Mutations in a minibinder against a Paenibacillus AraC effector-binding domain-containing protein

The target is an AraC effector-binding domain-containing protein from Paenibacillus.

Target sequence: MNWRIEQREAFEVFGIERNFRFDEAGKIPVFWDECRQNGDYEKLFDAAGGARYPDGRGVPLEDGSFVIHAVCGYSDLGDNAYPYLICALKKPDHNTTGFKVVQIPKATWAVFRSEKTDRIGTEIPILFKQANSEWLPSSGYDHANGPNMEMYYTAPDGNYFEELWIPVKRAS

Starting binder sequence: MDKKKIFEIFNRYLKDYEDVLYGALFALQQQGERGLKYIFELLKKLPPEDREKAIEEIKKVIR

Backbone model:
């Protein structure tokens, strides 16, 4: 399993929020499709300064990352649900009017990287299961409070990979 | 709470119920021990024999 530990300062994201019950993760792809079809994805992409090739594909950022990512579980809804945000990293020059702004706290992150794939959007659930069921119990870490991040990348060869970022703390 | 033992119970009873496994793991991550109420509700999606065994084993770990 490909993993690393990173320390990160707090930062902000902005985007489109929907709440899901813990057993409704299978409905998240429908939420993404709705945002693509109703124009909200493109509005967010443009607000985050995204660029496209002539064929319509998004130009990846310098590190290969997509402009748009996701975060989830950034607030406690007090029941069996969590918030999910289709989002971009916020910069000072972004106009975030009409989007929700969420602060991601300073954290220690366990970062899990997928294998390369020819399709985006298939790897986060696999990484989540492996991180919690296989890695965490023997890692010397526990979960910390905070959201998960779902990060999407284009590799130099045109294939894709994904990263799951989970907040952790050293086990007592 | 001994999370290693809880993960072992999840792997034993939920390995063929991926949406239930995902929900249970995320509830535990997000809410810790408070999430057990929701996890027990998720277990209602299992066949009754597996549900009862999983609940019994989890309760032994958290006592």

All structures and outcomes described here are computed predictions, not measurements, and real binding may differ.

Round 1 introduces L21A and Y22E in binder helix 2, where L21 rests against target K129 and Y22 against target A25 and F128. The pair is predicted to diminish binding greatly, so the starting design is retained. A21 makes no stable contact and E22 only grazes the target, suggesting a costly loss of hydrophobic packing.

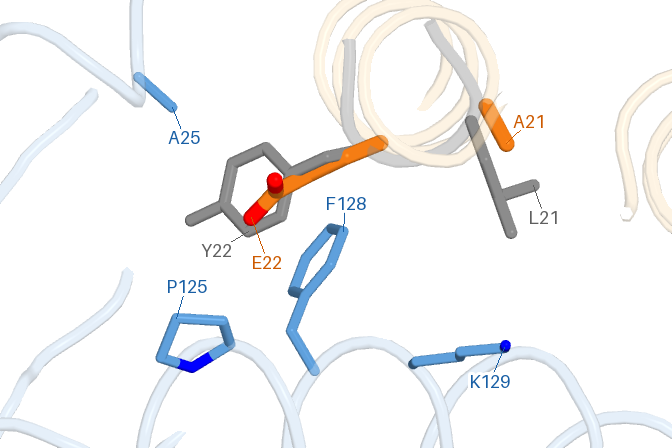
Y22E and L21A, with old side chains in gray, new ones in orange and target A25, P125, F128 and K129 in blue. Dashes in these pictures mark polar contacts in a single prediction; the text follows the consensus of the predictions, so the two can differ.

Round 2 combines E18M and Q29E in helix 2 with Y38F in helix 3. E18 has no stable partner, Q29 contacts target H143 and hydrogen-bonds to N148, and Y38 contacts target F22 and N80. The variant is a poorer predicted binder. E29 keeps its partners and adds target F128, but binder Q30 loses its hydrogen bond to the target G146 backbone. A charge beside F128 may be unfavorable.

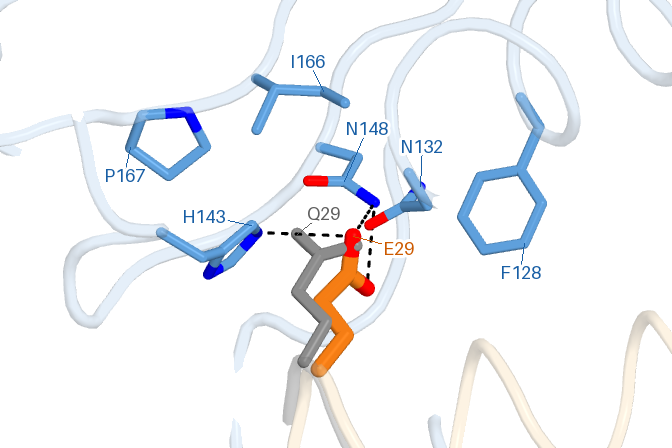
Q29E near target F128, H143 and N148.

Round 3 tests F26I, R34S and Y38F. F26, in helix 2, sits among target F22, C72, Y82 and F128, while R34, a turn from Y38, forms a salt bridge with target D76. These mutations are expected to reduce affinity. I26 no longer reaches C72 and S34 loses the salt bridge, either of which could contribute.

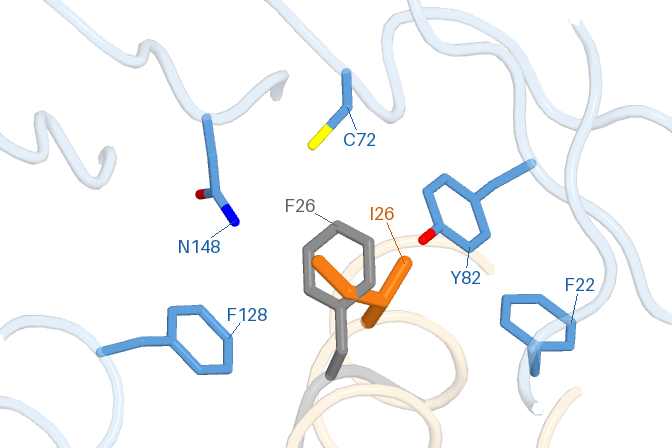
F26I among target F22, C72, Y82 and F128.

Round 4 makes N11S, Q29M and Y38M, replacing the helix 1 residue that hydrogen-bonds to target S133, the partner of target N148 and the ring against target F22. The combination is predicted to be highly damaging. The binder cannot be placed reliably on the target, so no contacts are available to explain the result.

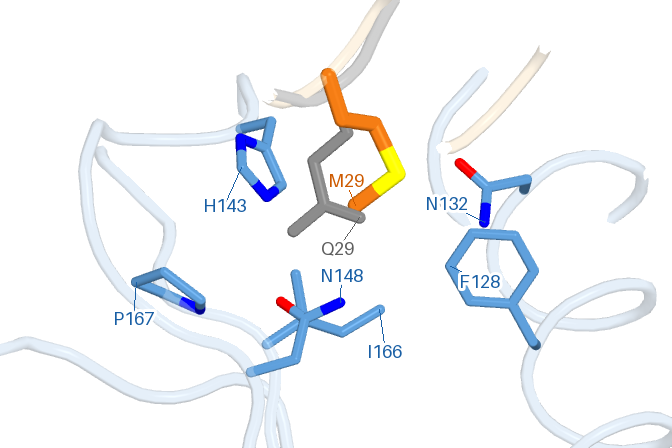
Q29M near target F128, H143 and N148.

Round 5 applies E18K, R34F and L42K. E18 lacks a regular contact, R34 pairs with target D76, and L42 in helix 3 lies against target D23. This design is predicted to bind much more weakly. Its position on the target is uncertain, which leaves loss of the D76 salt bridge as only a possible cause.

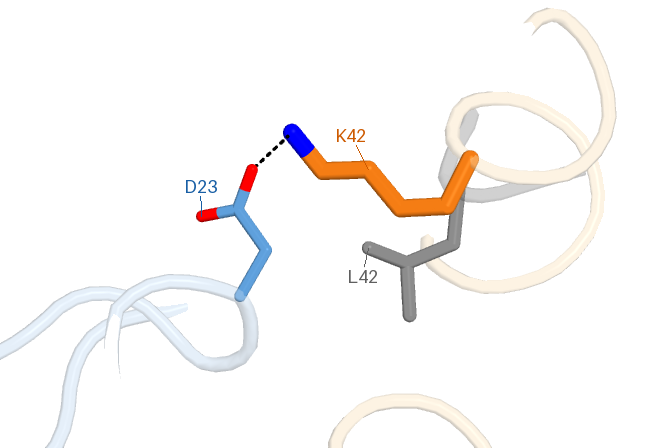
L42K beside target D23.

Round 6 brings together Q29I, Y38F and K45P. Q29 bonds to target N148, Y38 meets target F22 and N80, and K45 in helix 3 forms a salt bridge with target D23. The result is a far poorer predicted binder. I29 touches target F128 and H143 without the hydrogen bond, F38 leaves F22, and P45 loses the salt bridge. Proline may also distort the helix.

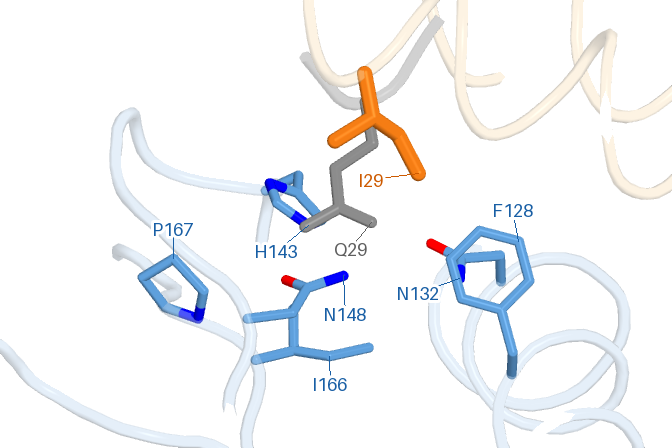
Q29I near target F128, H143 and N148.

In round 7, F26W, R34M and K45Y alter the ring among the target's aromatic residues and the partners of target D76 and D23. Together they are expected to reduce affinity sharply. No reliable bound arrangement emerges. Tryptophan may be too bulky, but removing both salt bridges is also a plausible cause.

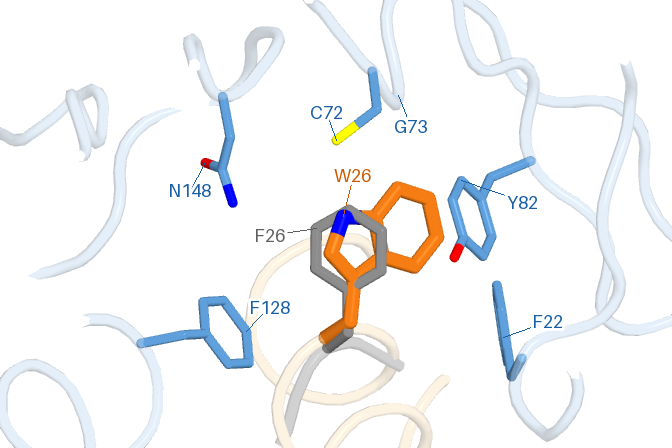
F26W among target F22, C72, Y82 and F128.

Round 8 pairs Q31E with Y38W. Both original residues touch target F22, and Q31, in helix 2, also hydrogen-bonds to the target D79 backbone. The mutations are predicted to diminish binding. W38 keeps the tyrosine's contacts, whereas E31 loses the hydrogen bond and may be repelled by this acidic target loop.

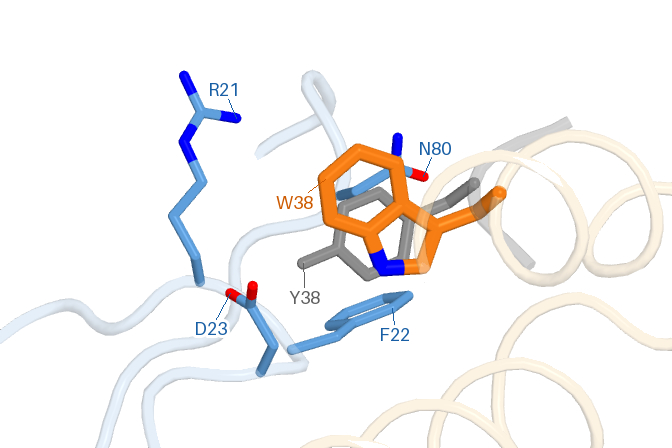
Y38W near target F22, D23 and N80.

Round 9 places G23L and Q30I in helix 2. G23 brushes target F22, while Q30 contacts target F22 and G73 and bonds to the G146 backbone. The variant is predicted to bind far more weakly, and the starting design remains the best design so far. L23 gains packing against target F22 and D23, but I30 loses the hydrogen bond and binder L42 loses D23. The leucine may crowd the interface.

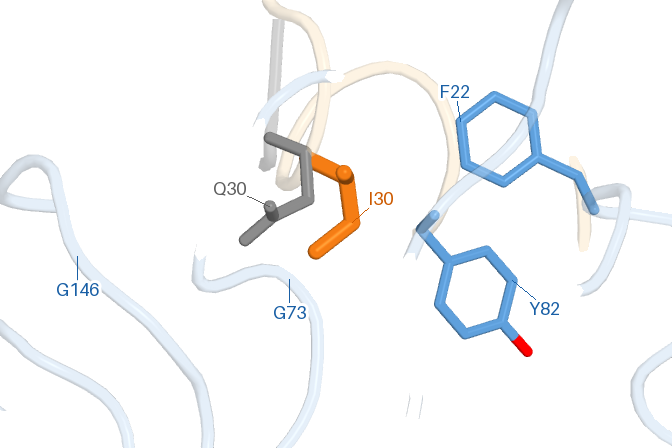
Q30I near target F22, G73, Y82 and G146.

Round 10 tests F7I and Q30F. F7, in helix 1, lies against target L136 and P137, and Q30 meets target F22, G73 and G146. This pair is expected to enhance affinity, and both mutations are carried forward. F30 contacts target C72, G73, Y82 and N148, and although I7 touches the target only lightly, binder K4 gains a salt bridge with target D142 and a hydrogen bond to the Y141 backbone. The new ring probably fills its site better, though the two mutations' effects cannot be separated.

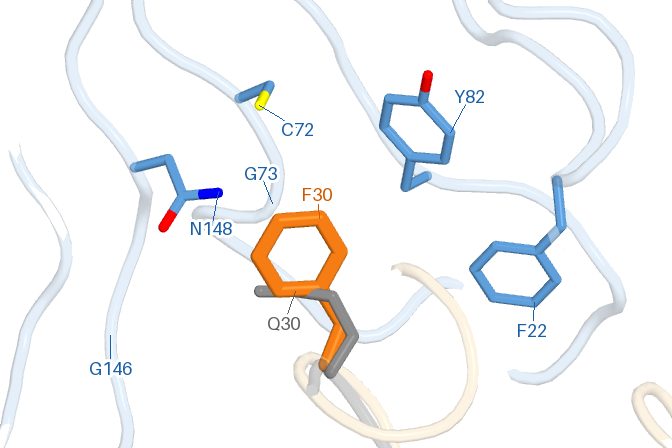
Q30F among target C72, G73, Y82 and N148.

Round 11 adds R12K and Q31L to this new best design so far. R12, in helix 1, has no stable contact, while Q31 touches target F22 and bonds to the D79 backbone. The mutations are predicted to be tolerated, with little change, and are not kept. K12 remains unengaged and L31 lies against target F22 and D76, perhaps offsetting the lost hydrogen bond.

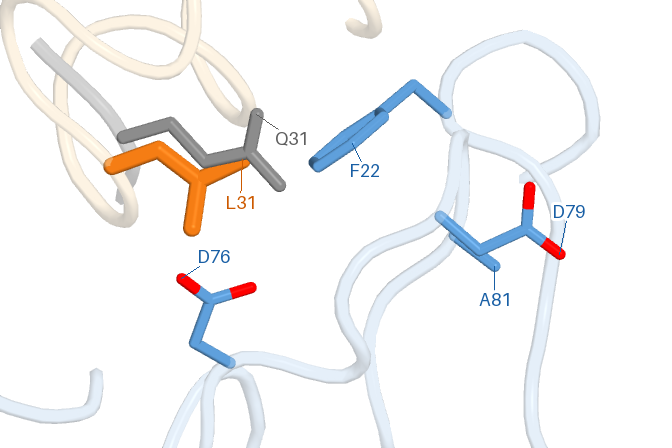
Q31L near target F22, D76 and D79.

Round 12 makes F26L and Y38D, where F26 now contacts target F22, Y82 and F128, and Y38 contacts target F22, D79 and N80. Predicted binding is essentially unchanged, and neither mutation is adopted. L26 keeps the same partners, suggesting that a ring is dispensable here. D38 bonds to the N80 backbone, which may balance its proximity to negatively charged D79.

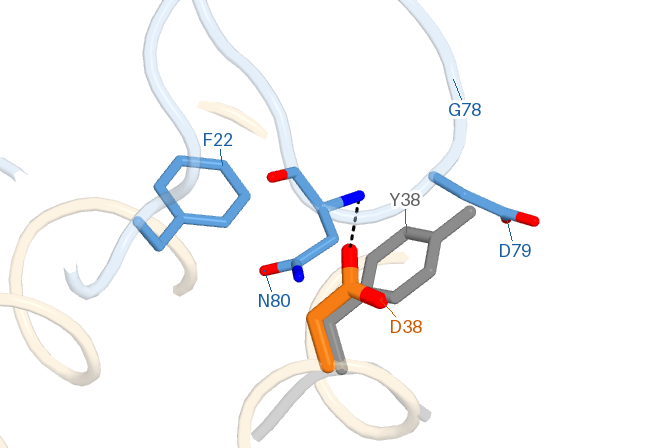
Y38D near target F22, D79 and N80.

Round 13 combines K3N, I7T and Y38R. In helix 1, K3 grazes target H143 and I7 skims target N132, S133, L136 and P137, while Y38 meets target F22, D79 and N80. The design is a poorer predicted binder. R38 adds a bond to the D79 backbone and T7 settles against N132, but N3 is disengaged and binder N11 loses its bonding to S133. Looser anchoring of helix 1 may be responsible.

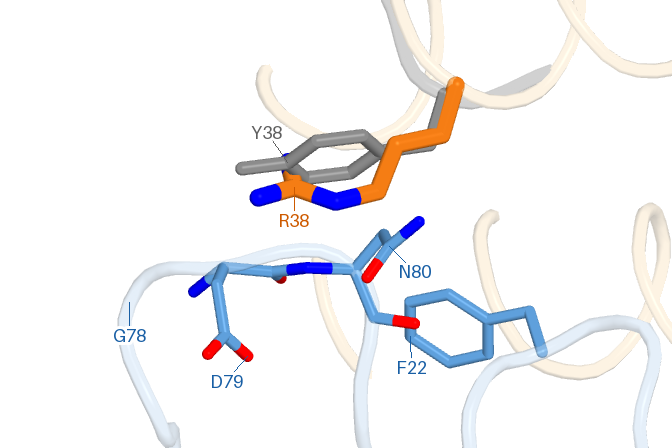
Y38R near target F22, D79 and N80.

Round 14 introduces E8I, L21Q and K45H. E8, in helix 1, brushes target P137, L21 rests against target K129, and K45 pairs with target D23. The set is predicted to be damaging. I8 contacts P137 and Q21 bonds to target S133, but these gains apparently do not replace the leucine packing and the salt bridge, which H45 does not form.

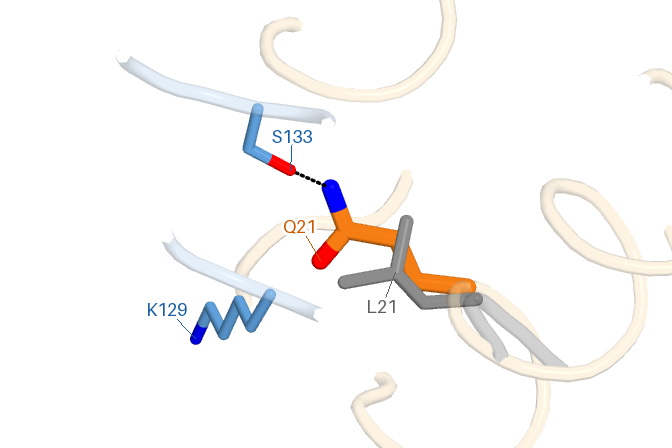
L21Q near target K129 and S133.

Round 15 tests E18D and Y22L. In the best design so far, E18 forms a salt bridge with target K129, and Y22 contacts target F128 and K129 and bonds to the P125 backbone. Affinity is expected to stay about the same, and the mutations are not retained. D18 preserves the salt bridge and L22 the packing, so the tyrosine's hydrogen bond seems unnecessary.

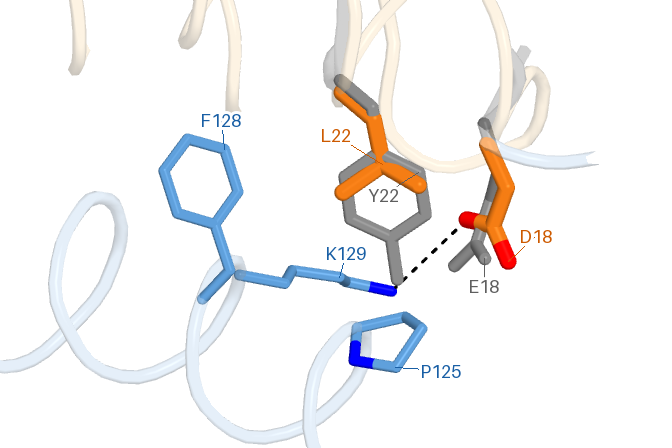
Y22L and E18D near target P125, F128 and K129.

In round 16, I7A and F30V shorten a lightly engaged helix 1 side chain and the residue against target C72, G73, Y82 and N148. The variant is predicted to bind more weakly. A7 has no stable contact, and V30 reaches only target F22 and G73. Like isoleucine earlier, valine may be too short to fill this site.

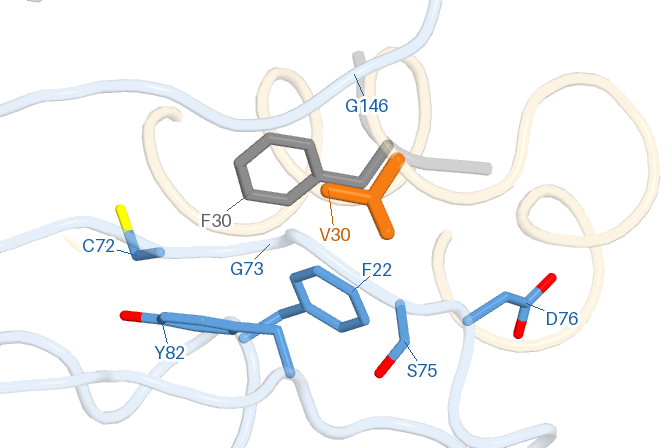
F30V near target F22, C72, G73 and Y82.

Round 17 applies N11D, Y22I and Q31L. N11 bonds to target S133, Y22 meets target P125, F128 and K129, and Q31 meets target F22 and D79. The combination is predicted to boost binding and gives a new best design so far. D11 still bonds to S133, I22 contacts F128, and L31 contacts target F22 and D76. Binder I7 also settles against target N132, and binder Y38 bonds to the D79 backbone. A better overall fit may explain the gain, but no single mutation can be credited, and Q31L made little difference alongside R12K.

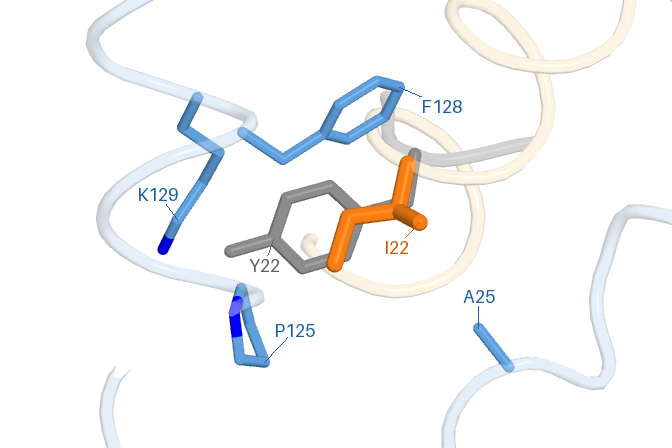
Y22I near target A25, P125, F128 and K129.

Round 18 adds K3R, E18R and F26L. K3 grazes target H143, E18 pairs with target K129, and F26 contacts target F22, C72, Y82 and F128. The mutations are predicted to be tolerated without clear gain and are not kept. R3 bonds to H143 and R18 touches target P125, possibly compensating for the lost salt bridge and for L26 falling short of C72.

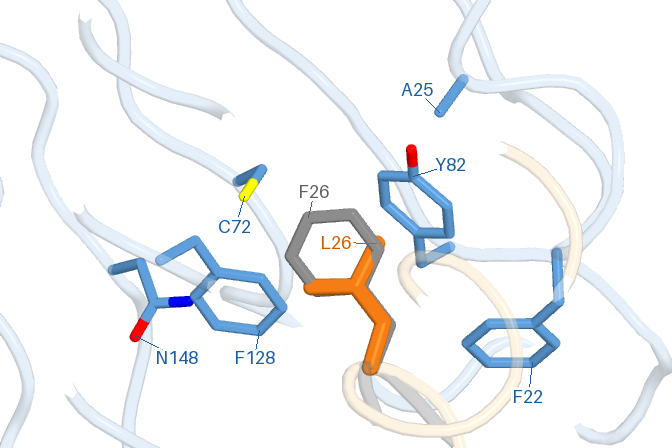
F26L among target F22, C72, Y82 and F128.

The best design overall comes from round 17 and carries F7I, N11D, Y22I, Q30F and Q31L. It is a far better predicted binder than the starting design, and its interface is modelled with confidence.

Final binder sequence: MDKKKIIEIFDRYLKDYEDVLIGALFALQFLGERGLKYIFELLKKLPPEDREKAIEEIKKVIR

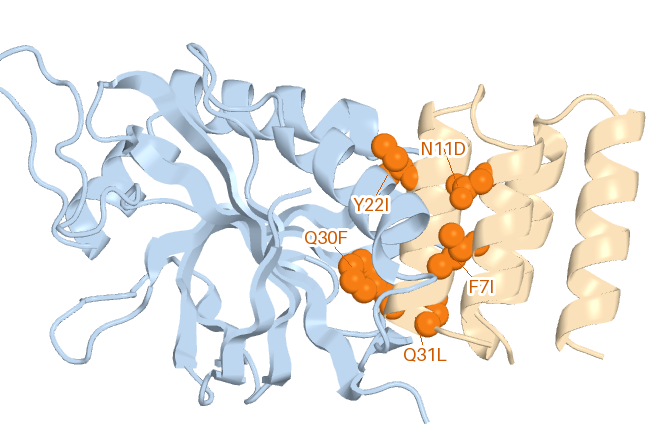
The final complex, with the target in pale blue, the binder in pale orange and the mutated side chains as orange spheres.

Overall, the predictions favor a hydrophobic face on binder helix 2, directed at target F22, C72, Y82 and F128. On the binder, this means phenylalanine at 30, phenylalanine or leucine at 26, and isoleucine, leucine or tyrosine at 22, supported by L21, L25, A27 and L31. Around this core they favor complementary polar groups: binder K4, R34 and K45 opposite target D142, D76 and D23, binder Q29 bonding to target N148, and aspartate or asparagine at binder position 11 bonding to target S133. Binder position 18 appears more permissive, and position 38, which lies against target F22 and N80, accepts aspartate as well as tyrosine.

Because every round changes several residues, the features to avoid are inferred from combinations. The predictions disfavor binders with isoleucine or valine at 30, isoleucine or tryptophan at 26, leucine at 23, or glutamate at 22, 29 or 31, as well as those that replace L21, Q29, R34 or K45.